The target is bacterial peptide deformylase.

Target sequence: MIMEIRKIGDPILKIKAKKVEKIDEKVKNLVRDMIETMKFSNGVGLAAPQVGESLRIIVVDYEENPIAFINPEILEMDGEVLDYEGCLSVPGVEVPIKRAERIIFKAQDLQGRTKRYKAKGLLARVIQHEVDHLEGILILDRAVEESTLAEEK

Starting binder: QFARYRGIEEVSATEALFVVELPDGRLRRFRVDLSPENFRESVRRTLRRIMRLPEQVRNLLHAFFREMRRLAAERGLPFDERDFFGLEIEQ

Modelled complex:
């Protein structure tokens, strides 16, 4: 099912999402719907708060086969890359944001197994972006001073 | 509603343009340097430029990697898209 993408101004985007305690059929159905919604919106990542669910779940597009990460937690960050980011929940805005070039994070898969991952490059940026949504952080909150708004006269 | 991939324009043996149609109908061309010494960096830079488009770009990402894989194979250049969008399981 295609879900509604919540936009800036919606309180759910500003609160800390809750840990998933049990990976049951409701969680698996939500992941399926999030993946479908991400694909429909032509996005490379999506977090559960963006579809109105205050749960620590993200999905990312990887090699044309989306992956879900349950209760993701960034453990290590290395390097620094400044680049522009947009967001489905903040339409028409792109801001410069510093992210780690490489990350190590842990997360559960849909079978509940905890795994450690190393991500680099653009995927590392996508994952850091989606994890921010779980903390109630939007791209406007991280923009460096050179440009915080895309709008101009 | 979404930017669309329109094709590759091969300008020379060492230059191609990745062509995108924006939602308003305008064409945007992203230069890719196909010389062996510059290819990897040119792919990385071009990918970043595509990701900066104001539209969501999943379709362009897929098309871009497909075409870079093809162009690299035709020229005997090494190419692995995971060098630019990589995930590894450590445990």
């Amino acid at each position: 099912m295609i879900m509604e993408i919540r936009k800036i101004g919606d309180p759910i985007l500003k609160i800390k999402a809750k840990k998933v305690e049990k990976i049951d059929e409701k969680v698996k159905n939500l992941v399926r719907d999030m993946i479908e919604t991400m694909k429909f919106s032509n996005g490379v990542g999506l977090a559960a708060p963006q579809v109105g669910e205050s749960l620590r779940i993200i999905v990312v597009d990887y090699e044309e086969n989306p992956i879900a990460f349950i209760n993701p937690e960034i453990l290590e960050m290395d390097g620094e890359v400044l680049d522009y980011e947009g967001c489905l929940s903040v339409p028409g805005v792109e801001v410069p944001i510093k992210r780690a070039e490489r990350i190590i994070f842990k997360a559960q898969d849909l079978q509940g197994r905890t795994k450690r991952y190393k991500a680099k490059g653009l995927l590392a940026r996508v994952i850091q972006h989606e994890v921010d949504h779980l903390e109630g952080i939007l791209i406007l909150d991280r923009a460096v001073e050179e440009s915080t708004l895309a709008e101009e006269k | 509603q979404f930017a669309r991939y329109r094709g590759i324009e091969e300008v020379s043996a060492t230059e191609a343009l990745f062509v995108v149609e924006l939602p308003d109908g305008r064409l945007r061309r992203f230069r890719v340097d196909l010389s062996p010494e510059n290819f990897r960096e040119s792919v990385r830079r071009t990918l970043r430029r595509i990701m900066r488009l104001p539209e969501q770009v999943r379709n362009l990402l897929h098309a871009f990697f497909r075409e870079m894989r093809r162009l690299a194979a035709e020229r005997g250049l090494p190419f692995d898209e995971r060098d630019f969008f990589g995930l590894e399981i450590e445990q």

All structures and changes in binding described here are computed predictions, and none has been checked by experiment.

## Mutant 1

What does L53Y/G86D do to the starting binder? Predicted affinity falls. In the first helix, Y53 adds a backbone hydrogen bond to target E94. In the fourth strand, D86 keeps glycine's backbone pairing with target K120 and also leans against it. These added contacts do not explain the loss, and the starting design remains the current lead.

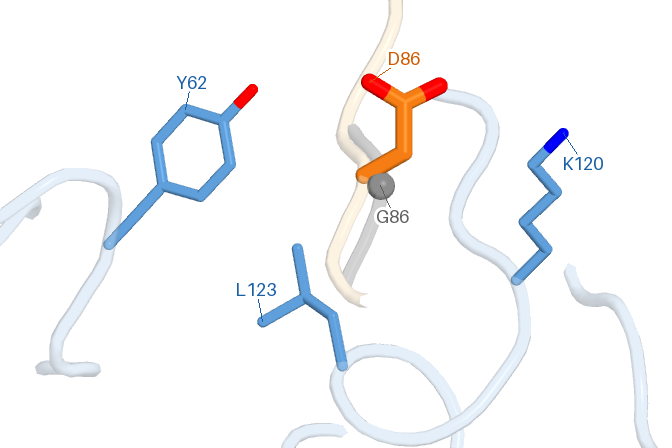
G86D beside target Y62, K120 and L123, with the old side chain gray, the new one orange and target residues blue. In every panel, a dashed line is a polar contact in that particular model; the discussion ignores those that don't recur across predictions.

## Mutant 2

How does H62K/F84I fare? Predicted binding is much weaker, with no reliable placement on the target. In the current lead, second-helix H62 hydrogen-bonds to target D61 and touches E64, while loop residue F84 pairs its backbone with target L122. Either swap could be responsible.

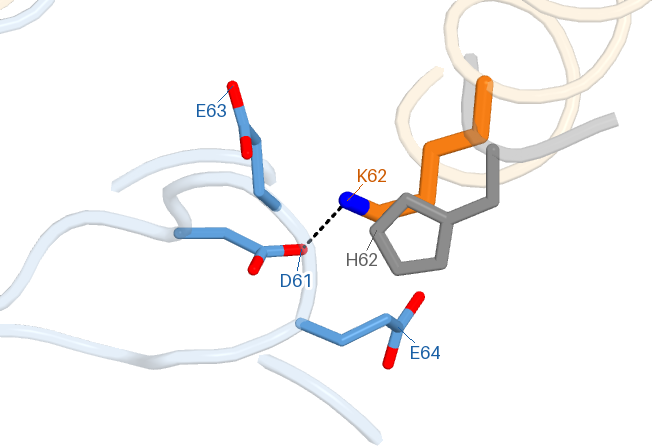
H62K near target D61, E63 and E64.

## Mutant 3

What follows from E81Q/I89E? Predicted affinity rises, making this the current lead. Q81 removes a negative loop charge near target E63. On the fourth strand, E89 rests on target Y117 as isoleucine did, and adds packing and a salt bridge with K115. Both swaps suit the local charges, so they may share the credit.

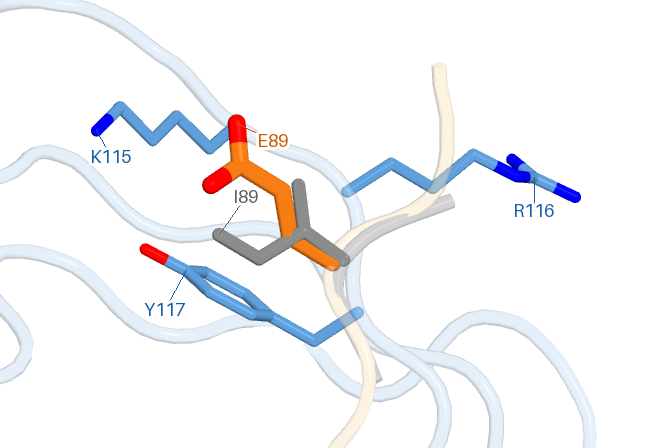
I89E with target K115, R116 and Y117.

## Mutant 4

What is the effect of F30L/E41A/R44E? The combination is predicted to be helpful and is carried forward. Position 30, in the third strand, and positions 41 and 44, in the first helix, make no lasting target contact before or after, so the interface offers no explanation.

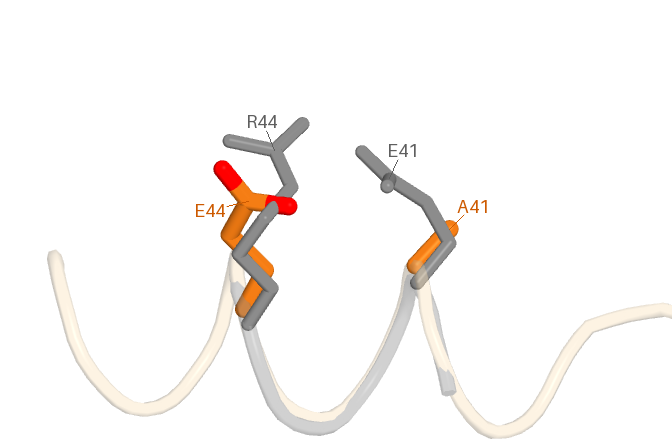
E41A and R44E, with no target residue close enough to draw.

## Mutant 5

What happens with R58M/H62Y/F85L? It is predicted to impair binding severely, and no dependable complex emerges. Second-helix R58 had formed a salt bridge with target D61, which H62 also bound, and fourth-strand F85 had covered target Y62, L122 and L123. Methionine cannot supply that salt bridge, but all three swaps are suspects.

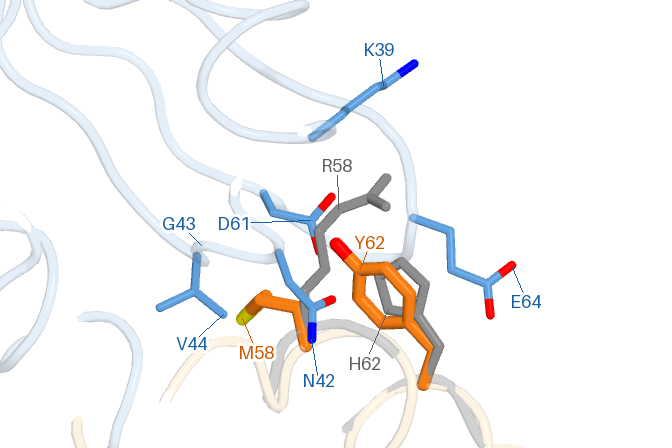
R58M and H62Y, overlaid on the earlier pose, near target K39, N42, D61 and E64.

## Mutant 6

How does N59D/E89M compare with the current lead? Predicted binding is reduced. Second-helix D59 keeps its backbone hydrogen bond to target N42 but loses the side-chain one, perhaps because aspartate cannot donate as asparagine does. M89 still lies against target K115 and Y117, without the salt bridge.

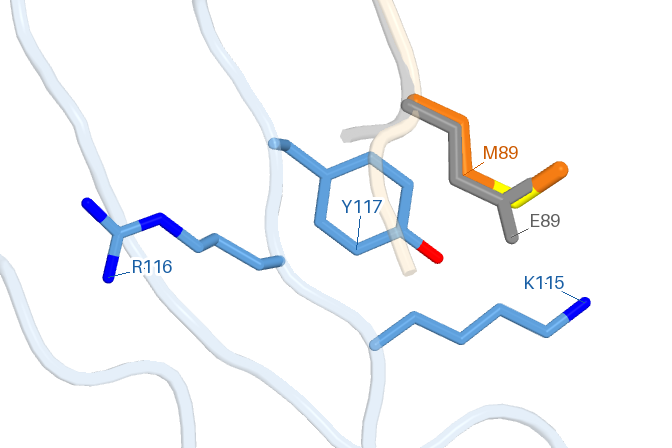
M89 in place of E89, beside target K115, R116 and Y117.

## Mutant 7

What comes of R58E/H62R/L87F? Predicted affinity falls sharply, and the binder's position becomes uncertain. E58 would put a negative charge beside target D61, and H62's hydrogen-bonding ring is gone. Fourth-strand L87 had nestled among target Y62, F69, F105, Y117 and L123, where phenylalanine may be too bulky.

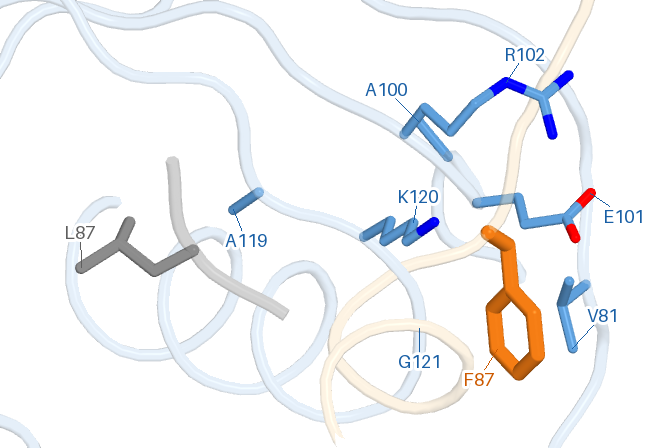
L87F, overlaid on the earlier pose, with target V81, R102, A119 and K120 among the residues drawn.

## Mutant 8

What does N59D/E89V change? Predicted binding is weaker. D59 again gives up a hydrogen bond to target N42, and the short V89 touches target Y117 but no longer reaches K115. Because N59D is also in mutant 6, neither result isolates the cost of replacing E89.

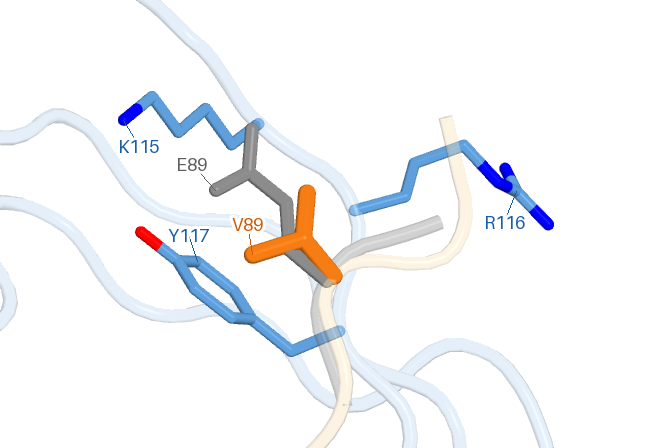
E89V near target K115, R116 and Y117.

## Mutant 9

How does F84L/E88Q turn out? The pair is predicted to be harmful. L84 and fourth-strand Q88 retain their backbone bonds to target L122 and K118, respectively, so their own contacts give no reason. Elsewhere, a salt bridge that the current lead makes between binder R52 and target E94 disappears, as it does in mutants 6 and 8.

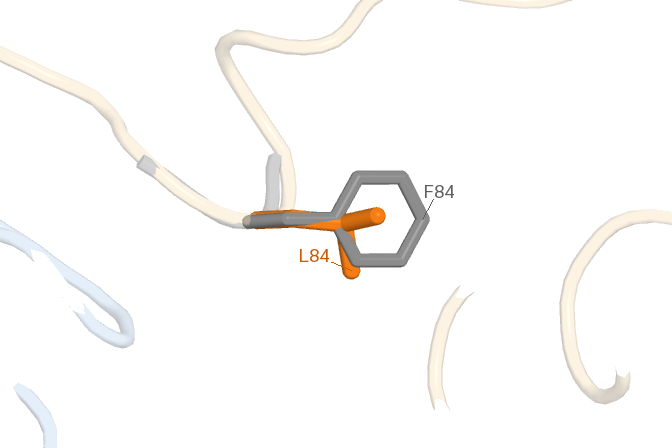
F84L, with no target residue near enough to show.

## Mutant 10

What about F84L/E89F? Predicted binding is greatly reduced. L84 keeps its backbone bond, while F89 contacts target K115 and Y117 but cannot pair charges. Binder L87 also loses touch with target F69. Since mutant 9 shares F84L and suffers less, phenylalanine seems a poor substitute for E89.

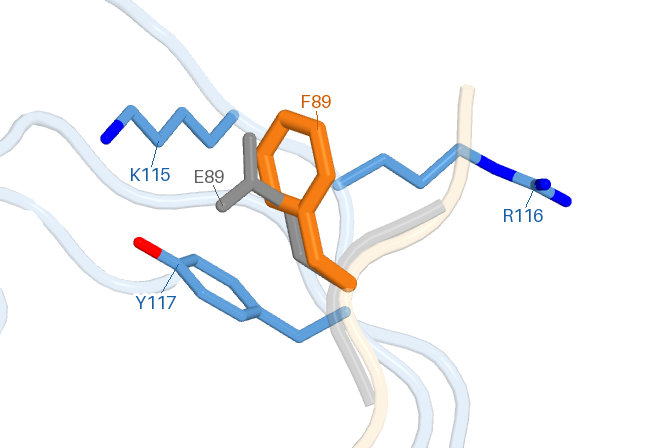
E89F alongside target K115, R116 and Y117.

## Mutant 11

Where does R52L/H62R/E89A leave the binder? Predicted affinity drops steeply, without a trustworthy pose. First-helix R52 had rested on target Y84 and paired with E94, and binder E89 had paired with target K115. Leucine and alanine can form neither salt bridge, and H62 is replaced too, so the cause cannot be narrowed down.

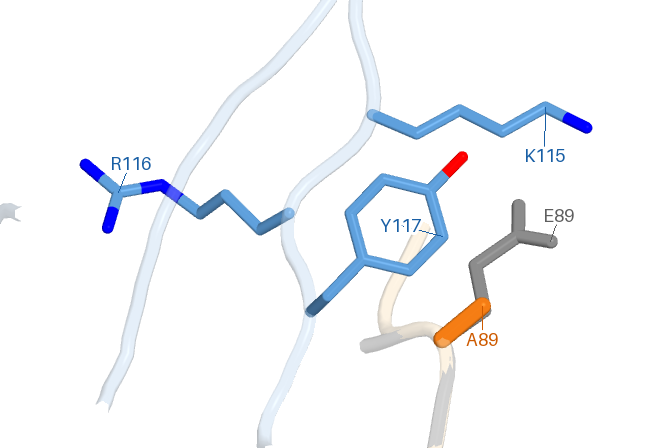
E89A facing target K115, R116 and Y117.

## Mutant 12

What does F2H/F84V bring? It is predicted to impair binding strongly. In the N-terminal loop, H2 keeps phenylalanine's contacts with target S41 and N42 and adds a hydrogen bond to the F40 backbone. V84 stays bonded to target L122, though binder L87 leaves target F69. These small changes hardly explain the loss; F84's ring may help support the binder's own shape.

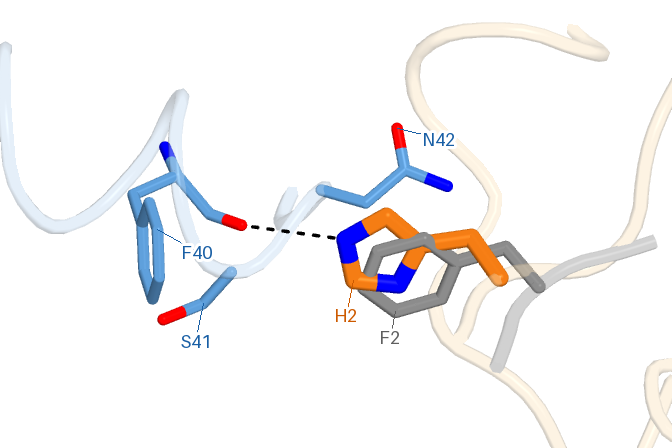
F2H next to target F40, S41 and N42.

## Mutant 13

What results from R52H/F85M/L87A? Predicted binding is far weaker, and no convincing arrangement is found. H52 is shorter than the arginine that reached target Y84 and E94. M85 removes a ring from target L122 and L123, and A87 would probably leave leucine's hydrophobic pocket largely empty.

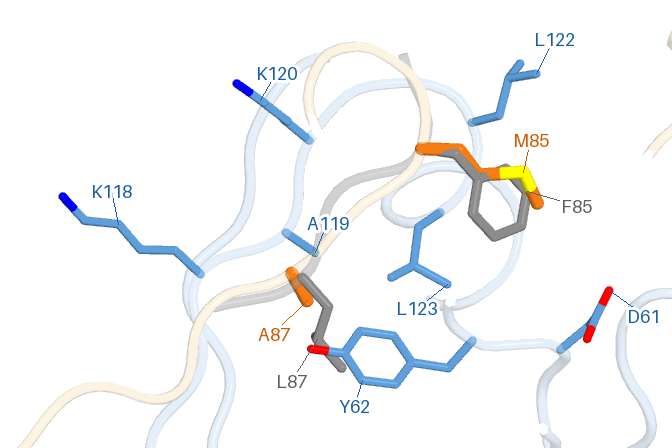
L87A and F85M near target Y62, A119, L122 and L123.

## Mutant 14

How does L61F/E90K perform? It is predicted to be very harmful. Second-helix L61 only grazed target V44, whereas F61 presses on V44 and L122, and binder H62 loses contact with target E64. In the C-terminal loop, the current lead's E90 forms salt bridges with target R116 and K118. K90 keeps the backbone bond to R116 but sets a positive charge beside both, a likely penalty.

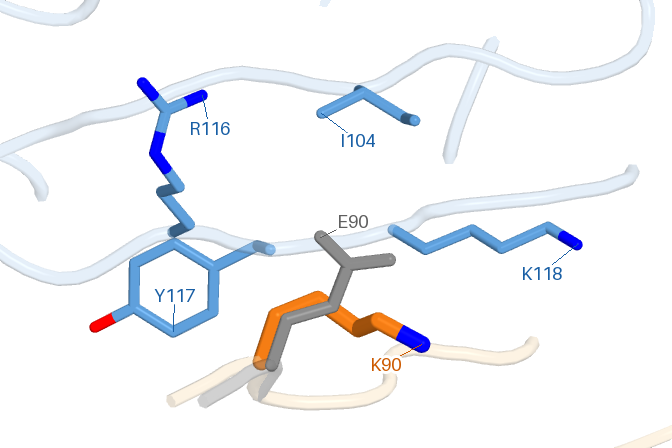
E90K with target R116, Y117 and K118.

## Mutant 15

What is the outcome of F2Y/F85L? Predicted affinity falls a long way. Y2 trades packing on target S41 for a hydrogen bond to its backbone. L85 gains a backbone bond to target L123 but loses contact with L122, as does binder L47. Thinner hydrophobic cover over L122 may outweigh the new bonds.

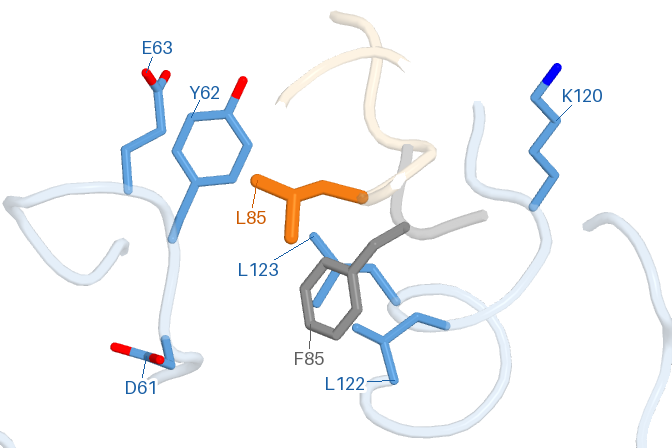
F85L near target Y62, L122 and L123.

## Mutant 16

What does R82H/F84Q/G86V do? Predicted binding is heavily reduced. Loop residue H82 gains a hydrogen bond to target E63, which arginine scarcely reached, and V86 adds packing on target K120. However, Q84 loses the backbone bond to target L122, and binder E89 no longer packs against target K115, suggesting that the strand sits less well.

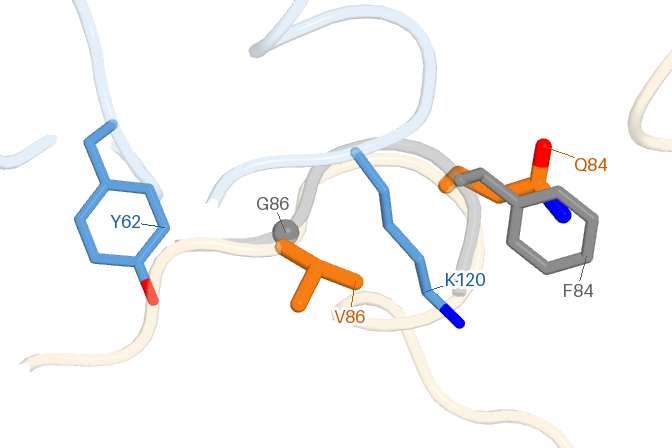
G86V and F84Q, with target Y62 and K120.

## Mutant 17

What happens on making R58Q/E90Q? Predicted binding is much weaker. Q58 keeps its backbone bonds to target N42 and gains a hydrogen bond to G43, but loses the salt bridge to D61. Q90 stays against target R116 and K118 without either salt bridge. With shape contacts largely preserved, the missing charges are the probable cause.

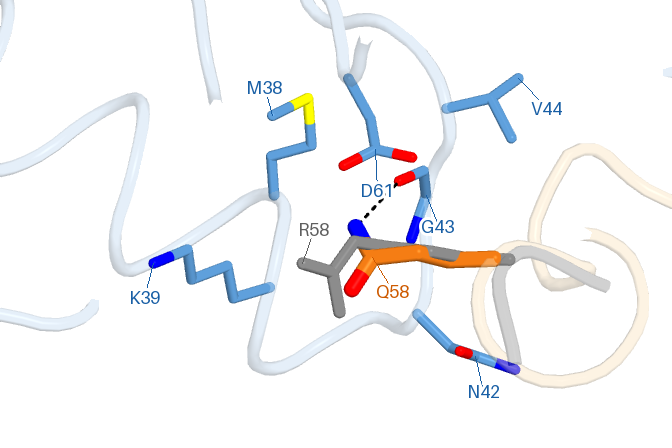
R58Q among target K39, N42, G43 and D61.

## Mutant 18

What is the effect of P54G/E55P? Predicted binding is improved, and the swaps are kept. Neither loop position had a stable target contact. Now G54 brushes target E94 and P55 lies on target G86, C87 and L88, while binder Q56 gains a hydrogen bond to the target S41 backbone. Moving the proline plausibly reshapes the loop to fit. Binder R52 loses its bridge to target E94 here too, so that bridge appears dispensable.

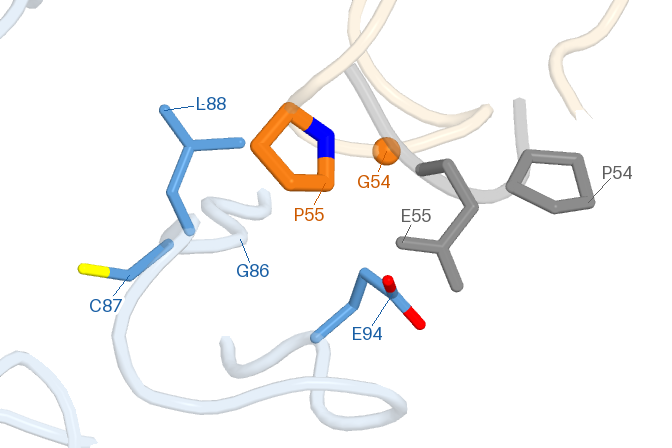
E55P and P54G near target G86, C87, L88 and E94, with the old binder overlaid on the new pose.

## What the target wants

Mutant 18 is the best design overall. It carries F30L/E41A/R44E/P54G/E55P/E81Q/I89E, has a confidently modelled interface, and is predicted to bind far more strongly than the start.

Final binder: QFARYRGIEEVSATEALFVVELPDGRLRRLRVDLSPENFRASVERTLRRIMRLGPQVRNLLHAFFREMRRLAAERGLPFDQRDFFGLEEEQ

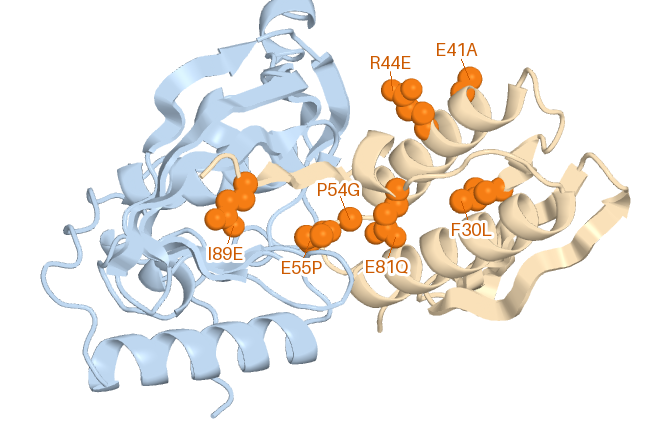
The final complex, with the target pale blue, the binder pale orange and side chains that differ from the start as orange spheres.

Swaps were always made in groups, so preferences at single positions are inferences. The predictions favor backbone pairing from binder positions 84, 86, 88 and 90 to target L122, K120, K118 and R116. Along that stretch, they favor phenylalanine at 84 and 85, glycine at 86, leucine at 87 for the hydrophobic pocket, and glutamate at 89 and 90 for the target's basic side chains.

Around target N42 and D61, they favor binder F2, a positive R58, and the hydrogen-bonding N59 and H62. Binder L47 and M51, never varied, cover target L122. The G54 and P55 loop fits against target residues 86 to 88, and a neutral Q81 avoids repelling target E63.

The predictions argue against removing or reversing the charges at binder 58, 89 and 90, replacing H62, shrinking F84 or F85, or resizing L87. Extra contacts elsewhere repeatedly fail to make up for such changes.